# Designing an antibody against a DUF3791 protein

The binder covers a mostly helical surface of a bacterial DUF3791 domain-containing protein, where a small hydrophobic patch lies among acidic side chains and lysines. It is an antibody Fv with a heavy and a light chain.

Target sequence: MAEEMISKERIDYTIDLLITMAVEEIAEDTGKSPKEILPEFYSSKTGKALYDEQTRLWCNGPSYIAELYMDELSKRKI

Starting design: VH: QVQLVESGGGLVQPGRSLRLSCAASGFTFSSYDMHWVRQVPGKGLEWVSGINGGGSSTVYADFVKGRFTIARDNAKNSLFLQMNSLRAEDTALYYCAKGRRPSRTIGSGLDVWGQGTTVTVSS VL: AIQMTQSPSSLSASVGDRVTITCRTSQTVAYFLNWYQQKPGKAPKLLIYDADYLQSGVPSRFSGSGYGTDFTLTISSLQPEDFATYFCQQDLNYPWAFGQGTKVEIK

A model of the two together, with the target as the first chain:
């Protein structure tokens, strides 16, 4: 019981760190500020899937996550 | 025009080997993951194997591990499947397929397929 | 390996009908679920990727939805060229897997 809660907290912490690093990479690639990107990332399919712990996307590096997000953005351009 | 053309299928006896080739054109071959998928006529699709754009990472379905080897030659825009110790259940139409996204990300589908090459394993 | 189950295995429908095909996975694939169309003697053709994105050149009567373990392909008004077999496929985790297929027939 306590171990499951601690494990979830550690996974969430890892995810938050990955988002920070991925958003910095996305900012460099797009020219937007991290402040602009972060809310959009949280509400994206990529962000949702990253917080879905069972996908194990949180096991990947920040560049991998940034590439997923950049692919998702390429489909939103209207 | 993006195109994939398979070759190297044929009739072989159980226990023998066969090497499939796939010639790619119309895109930057080395940038994309490539896959082999097979189908028994009138049945479903089975993913066989995949290889990343650089050729450094390969993955296999459990039913072919240890018998099949995927490889690519980026200088020749060619994908290969070396099939050893063939069994009757390996009889199928083998497709070469291209990942939709450039390498470094998972998924998004297989957007270009060849027409397949038939492998028949029979006594 | 992730098990992929399509429902129904086959269906008969008339031109103009709304057709719904479902795909259920044994564990979450998030949005990493694709749909393919295959006509006899032809290679599969990508229709929908990432659950709900329409591949270029695919008619707008096709749509996809779902997240996690339950996914749907919908054809809003069936056309004569849509009689085919449809496959779902997950590409979140290796080994990748396809559903068993759903055959859509005239009548």
């Amino acid at each position: 019981m306590a171990e499951e809660m601690i494990s979830k907290e550690r996974i969430d912490y890892t995810i938050d760190l990955l988002i920070t690093m991925a958003v910095e990479e996305i900012a460099e690639d797009t020219g937007k500020s991290p402040k602009e990107i972060l809310p959009e990332f949280y509400s994206s399919k990529t962000g949702k899937a990253l917080y879905d712990e069972q996908t194990r996307l949180w096991c990947n590096g920040p560049s991998y996550i940034a590439e997923l997000y950049m692919d998702e953005l390429s489909k939103r351009k209207i | 025009q993006v195109q994939l053309v398979e070759s190297g299928g044929g009739l072989v006896q159980p226990g023998r080997s066969l090497r499939l080739s796939c010639a790619a054109s119309g895109f930057t071959f080395s940038s994309y993951d490539m896959h082999w998928v097979r189908q028994v006529p009138g049945k479903g699709l089975e993913w066989v194997s995949g290889i990343n754009g650089g050729g450094s990472s390969t993955v296999y379905a459990d039913f072919v591990k240890g018998r099949f080897t995927i490889a690519r030659d980026n200088a020749k825009n060619s994908l290969f499947l070396q099939m050893n110790s063939l069994r009757a259940e390996d009889t199928a139409l083998y497709y070469c397929a291209k990942g939709r996204r450039p390498s470094r990300t998972i998924g998004s589908g297989l957007d270009v397929w060849g027409q397949g090459t038939t492998v028949t394993v029979s006594s | 390996a992730i098990q992929m189950t399509q429902s129904p295995s086959s269906l008969s429908a008339s031109v103009g009908d709304r057709v719904t095909i479902t795909c259920r996975t044994s564990q979450t694939v998030a949005y990493f679920l694709n749909w393919y169309q295959q006509k006899p003697g032809k290679a599969p053709k990508l229709l929908i990727y990432d659950a709900d994105y329409l591949q270029s050149g695919v008619p707008s009567r096709f749509s996809g939805s779902g997240y996690g373990t339950d996914f749907t392909l919908t054809i809003s008004s069936l056309q004569p060229e849509d009689f085919a077999t449809y496959f779902c496929q997950q590409d979140l985790n290796y080994p990748w897997a396809f559903g068993q297929g759903t055959k859509v027939e005239i009548k």

Numbering runs sequentially along each chain. All structures and effects here come from computation, not experiment. Each mutant is compared with the baseline, the best design so far, and its changes carry forward only if it becomes the new baseline.

## The heavy-chain loops

Does G to D at heavy position 54, in CDR-H2, help or harm binding? The glycine makes no lasting contact with the target.

Prediction: Neither, really. The aspartate makes none either, so its charge is probably too distant to matter.

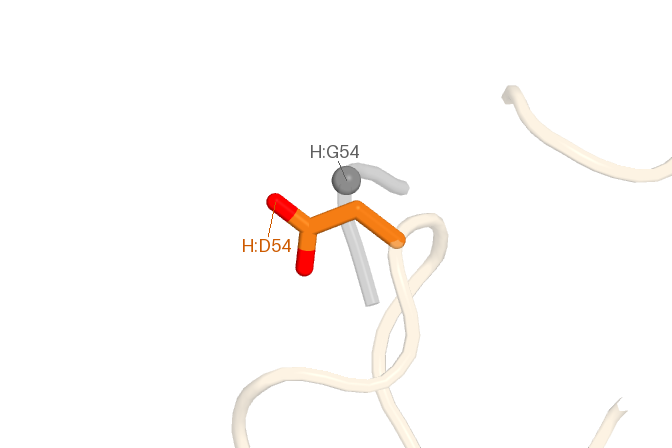
G to D at heavy position 54, with no target residue near enough to draw; close-ups show old side chains gray, new ones orange and target residues blue. Only one of the repeated predictions is pictured each time, with dashes for its possible hydrogen bonds; a bond that most other predictions lack is treated as absent in the text.

Heavy R100, in CDR-H3, forms a salt bridge with target D71 and lies near the like-charged target K75. Is R to D at position 100 one to keep or cut?

Prediction: Cut; binding worsens. No reliable bound arrangement emerges. Reversing the charge likely turns attraction to D71 into repulsion.

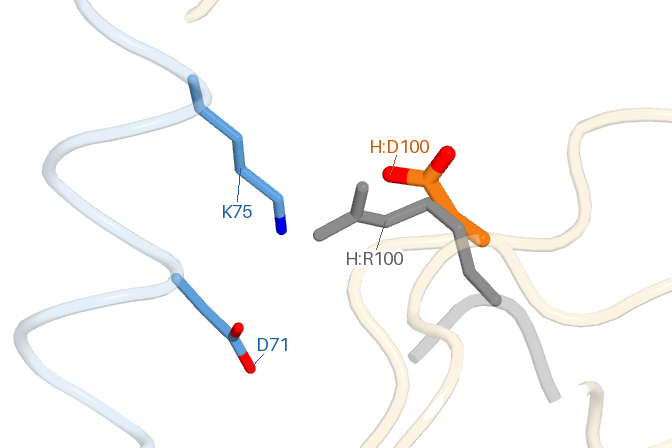
R to D at heavy position 100, with target D71 and K75.

What is the verdict on T to Y at heavy position 105, where the threonine rests against target E67 and L68?

Prediction: Unfavorable, with weaker binding. The mutant cannot be placed with confidence, perhaps because the ring is too bulky for this spot.

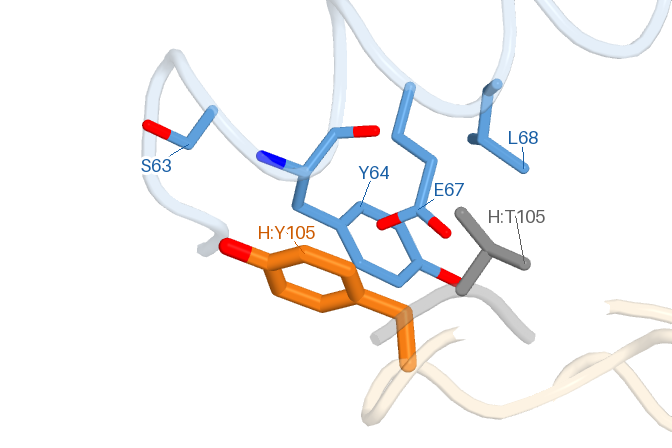
T to Y at heavy position 105, with target Y64, E67 and L68.

This mutant combines G to A at heavy position 53, S to R at heavy 103 and G to T at heavy 109. None of the original residues touches the target consistently. Does it help or harm?

Prediction: It harms binding. The docking is uncertain, and contacts do not explain the loss. Replacing glycines may restrict the shapes the loops can take.

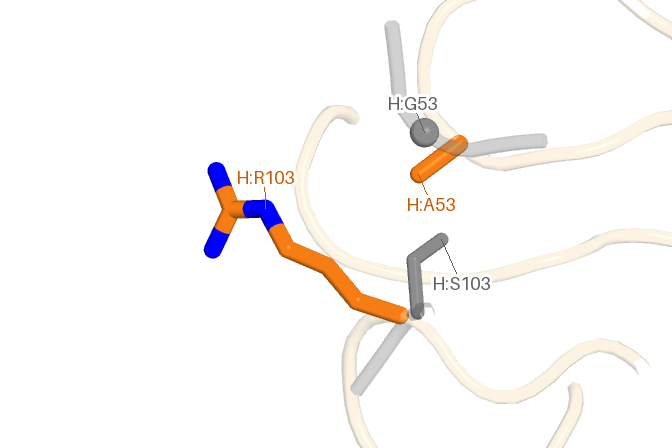
S to R at heavy position 103 and G to A at heavy 53, with no target residue in range.

## CDR-H3 and the light-chain loops

Heavy R104 pairs with target E67, while in CDR-L2 light D52 pairs with target K45 and light Y53 lies against target K75. Keep or cut a mutant with R to G at heavy position 104, D to T at light 52 and Y to R at light 53?

Prediction: Cut; binding worsens. No dependable complex forms in the model. Losing salt bridges and putting arginine beside a lysine could both contribute, but their effects cannot be separated.

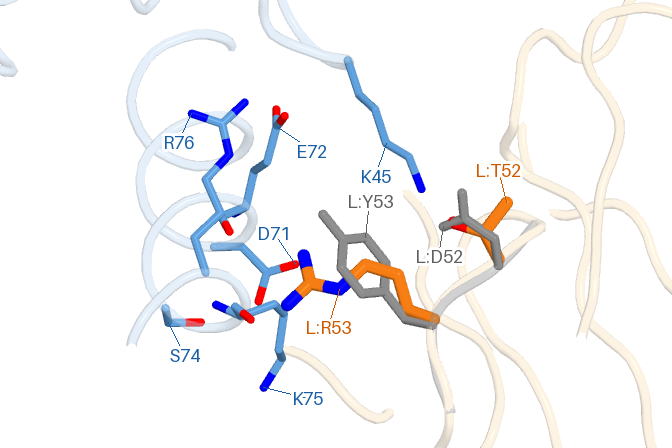
Y to R at light position 53 and D to T at light 52, overlaid on the baseline complex, with target K45, D71 and K75.

Heavy I106 leans on target Y64 and hydrogen-bonds to it through the backbone. In CDR-L1, light V29 has no regular contact and light Y31 covers target K45 and A49. What is the verdict on I to G at heavy position 106, V to T at light 29 and Y to F at light 31?

Prediction: Indifferent, with no real change in binding. Light F31 also reaches target L68, light T29 stays out of contact, and heavy G106 only grazes Y64. Light D50 gains a salt bridge to target K75, while heavy R104 loses its own to target E67. Gains and losses may cancel.

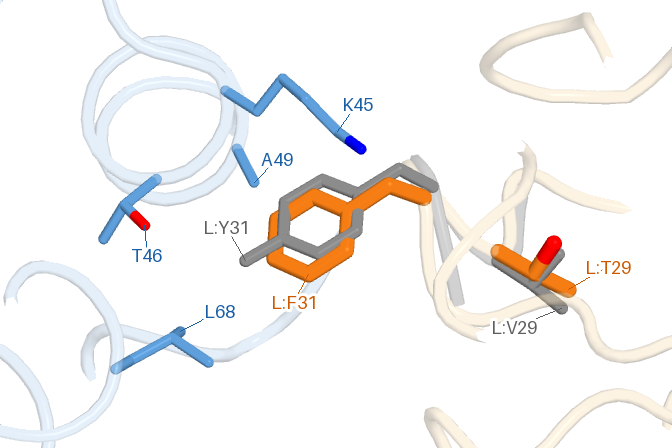
Y to F at light position 31 and V to T at light 29, with target K45, T46, A49 and L68.

Does it help or harm to combine S to V at heavy position 108, Y to F at light 31 and F to L at light 32? Heavy S108 has no lasting contact, light Y31 covers target K45 and A49, and light F32 meets target L68.

Prediction: It helps binding, and all three changes enter the baseline. Light F31 now lies against target K45, T46, A49 and L68, and light L32 still meets L68. Heavy S103 and the heavy R104 backbone gain hydrogen bonds to target E67, although light T28 and D50 lose their hydrogen bonds. Trimming the aromatic pair may let the loops seat better, but this mutant alone cannot assign credit.

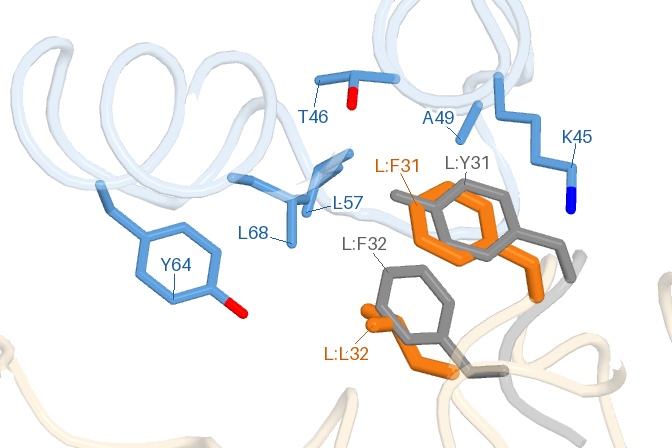
Y to F at light position 31 and F to L at light 32, with target K45, T46, A49, L57, Y64 and L68.

## Facing target E67 and D71

In this baseline, heavy R101 forms salt bridges with target E67 and D71 and presses against D71. Keep or cut R to F at position 101?

Prediction: Cut; binding worsens greatly. The model finds no convincing fit, probably because a nonpolar ring cannot pair with the acids.

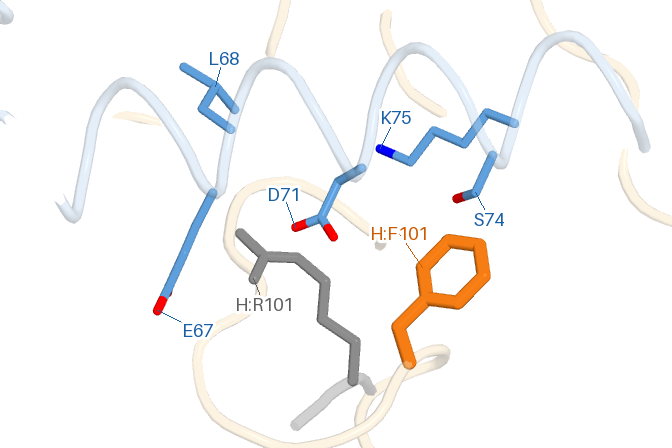
R to F at heavy position 101, with target E67, L68, D71 and K75.

What is the verdict on R to F at heavy position 100, whose arginine still pairs with target D71 near target K75?

Prediction: Unfavorable, with much weaker binding. Placement is again unreliable. As with aspartate here, losing the salt bridge seems to outweigh any relief of repulsion from K75.

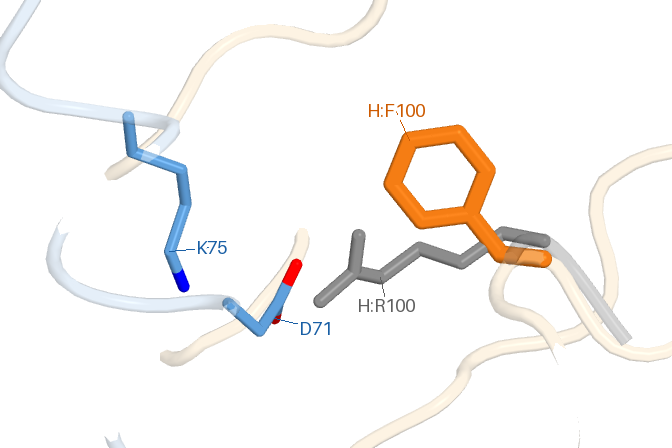
R to F at heavy position 100, overlaid on the baseline complex, with target D71 and K75.

Does R to N at heavy position 101 help or harm? It puts a small polar residue where arginine bridges target E67 and D71.

Prediction: It harms binding severely. No clear docking emerges. Together with the phenylalanine result, this suggests that the site needs positive charge, reach or both.

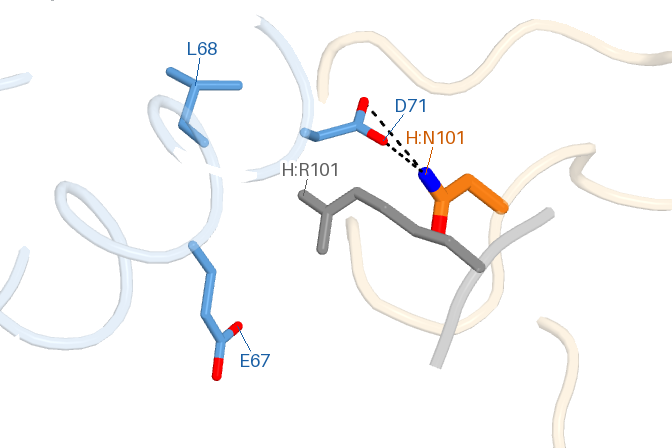
R to N at heavy position 101, with target E67, L68 and D71.

## The hydrophobic patch and surrounding loops

Light L32 sits against target L68. Keep or cut L to F at position 32, which restores the starting residue?

Prediction: Cut; binding worsens sharply. The bound arrangement becomes uncertain. This reversal isolates leucine as important to the baseline, perhaps because it fits more easily than a rigid ring.

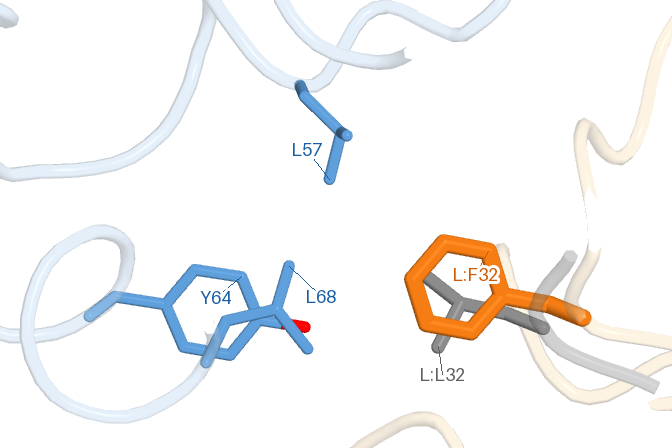
L to F at light position 32, with target L57, Y64 and L68.

Heavy R100 pairs with target D71, light A30 brushes target A49 and T55, and light D91, in CDR-L3, just reaches target Y64. What is the verdict on R to N at heavy position 100, A to Y at light 30 and D to Q at light 91?

Prediction: Unfavorable, with far weaker binding. The mutant has no trustworthy placement. Losing R100 is a plausible cause, given the single changes there, though the light-chain changes may contribute.

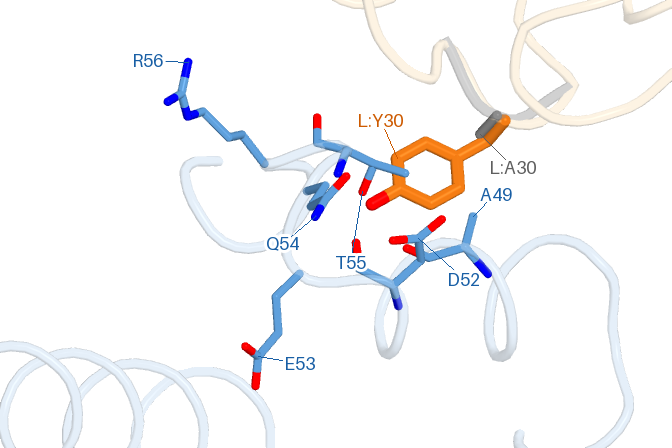
A to Y at light position 30, overlaid on the baseline complex, with target A49, D52, Q54 and T55.

Heavy V108 makes no consistent contact with the target. Does V to G at position 108 help or harm?

Prediction: It harms binding greatly. The docking is unresolved, and direct contacts offer no explanation. Valine may support the shape of CDR-H3, which glycine would loosen.

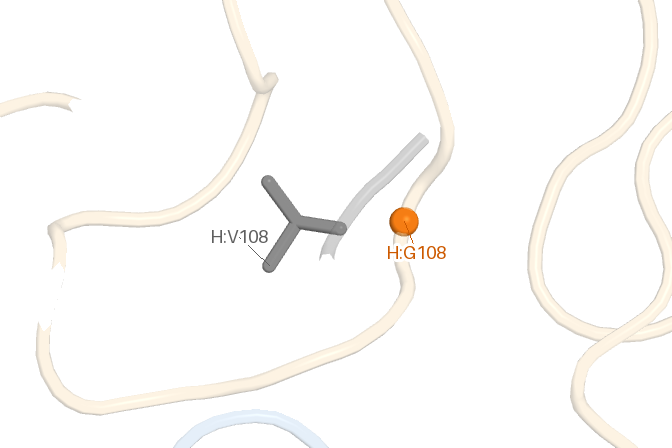
V to G at heavy position 108, overlaid on the baseline complex, with no target residue in range.

## Along the helix from target Y64 to K75

Light D50, in CDR-L2, forms a salt bridge with target K75 but lies near the like-charged target D71. Keep or cut D to H at position 50?

Prediction: Keep; binding improves, and this becomes the baseline. Light H50 makes a backbone hydrogen bond to target K45, and light Y67 gains a hydrogen bond to target D52. Removing repulsion from D71 may outweigh losing both the K75 salt bridge and the one between heavy R101 and target E67.

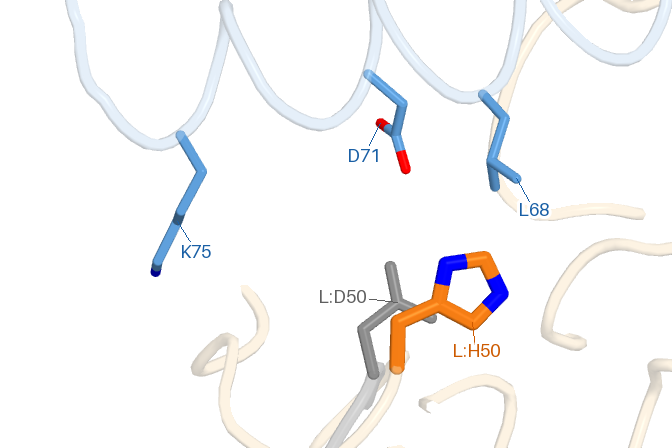
D to H at light position 50, with target L68, D71 and K75.

Light L32 now only skims target L57, Y64 and L68. What is the verdict on L to F at position 32 in this setting?

Prediction: Unfavorable, with weaker binding. The ring does settle against L57 and L68, but heavy S103 loses its hydrogen bond to target E67, and light T28 loses its packing against target Q54 and T55. The extra bulk may shift neighboring loops.

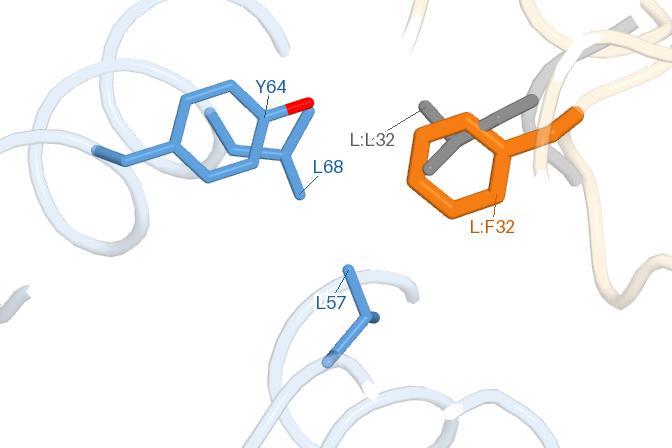
L to F at light position 32, with target L57, Y64 and L68.

Heavy T105 now rests on target Y64 and hydrogen-bonds to target E67. Does T to F at position 105 help or harm?

Prediction: It harms binding. The phenylalanine finds no lasting contact, and heavy S103 loses its bond to E67, despite some new packing elsewhere. As with tyrosine, a large ring seems ill suited to this site.

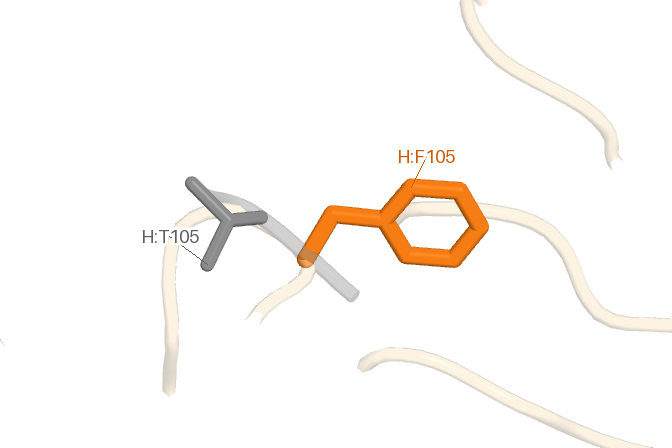
T to F at heavy position 105, with the baseline binder overlaid on the mutant complex and no target residue in range.

Light Y49, a framework residue, makes only glancing contact with target D71 and K75. Keep or cut Y to N at position 49?

Prediction: Keep; binding improves greatly, giving a new baseline. Light N49 hydrogen-bonds to K75, while light A30 loses its packing against target T55. A compact amide probably suits this charged edge better than a loosely placed ring.

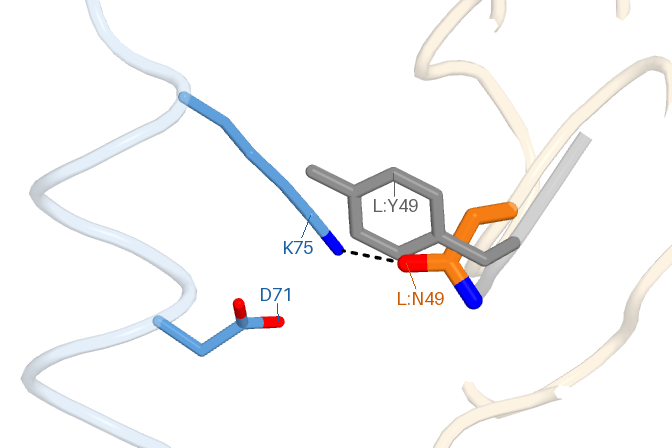
Y to N at light position 49, with target D71 and K75.

## What this surface wants

The best design carries S to V at heavy position 108 and four light-chain changes: Y to F at 31, F to L at 32, Y to N at 49 and D to H at 50. It is predicted to bind far better than the start, with moderate confidence in the modelled interface.

Final design: VH: QVQLVESGGGLVQPGRSLRLSCAASGFTFSSYDMHWVRQVPGKGLEWVSGINGGGSSTVYADFVKGRFTIARDNAKNSLFLQMNSLRAEDTALYYCAKGRRPSRTIGVGLDVWGQGTTVTVSS VL: AIQMTQSPSSLSASVGDRVTITCRTSQTVAFLLNWYQQKPGKAPKLLINHADYLQSGVPSRFSGSGYGTDFTLTISSLQPEDFATYFCQQDLNYPWAFGQGTKVEIK

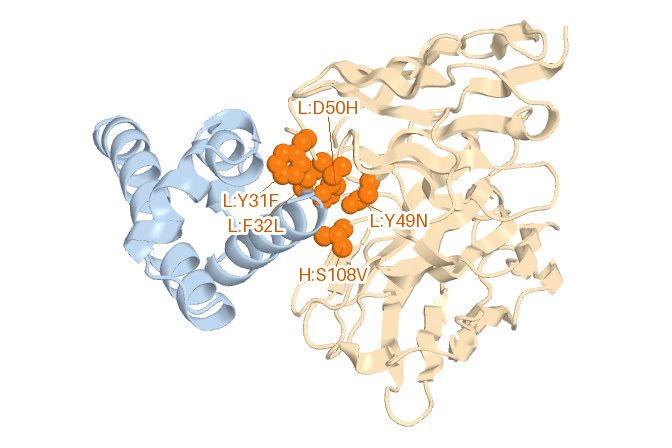
The final complex, with the target pale blue, the binder pale orange and side chains that differ from the start as orange spheres.

The predictions favor arginines at heavy 100 and 101 facing the acidic patch of target E67 and D71, with small hydroxyl-bearing residues at heavy 103 and 105 bonding to E67. Over the hydrophobic patch around target A49 and L68, they favor leucine at light 32 beside phenylalanine at light 31, although the latter change is never tested alone. Near target D71 and K75, they prefer asparagine at light 49 and histidine over an acid at light 50. Light D52, Y53 and L92 retain their contacts with target K45, K75 and T55, respectively.

The predictions argue against replacing either arginine, against aromatic rings at heavy 105 or light 32, and against glycine at heavy 108, a position that appears to matter without steadily touching the target.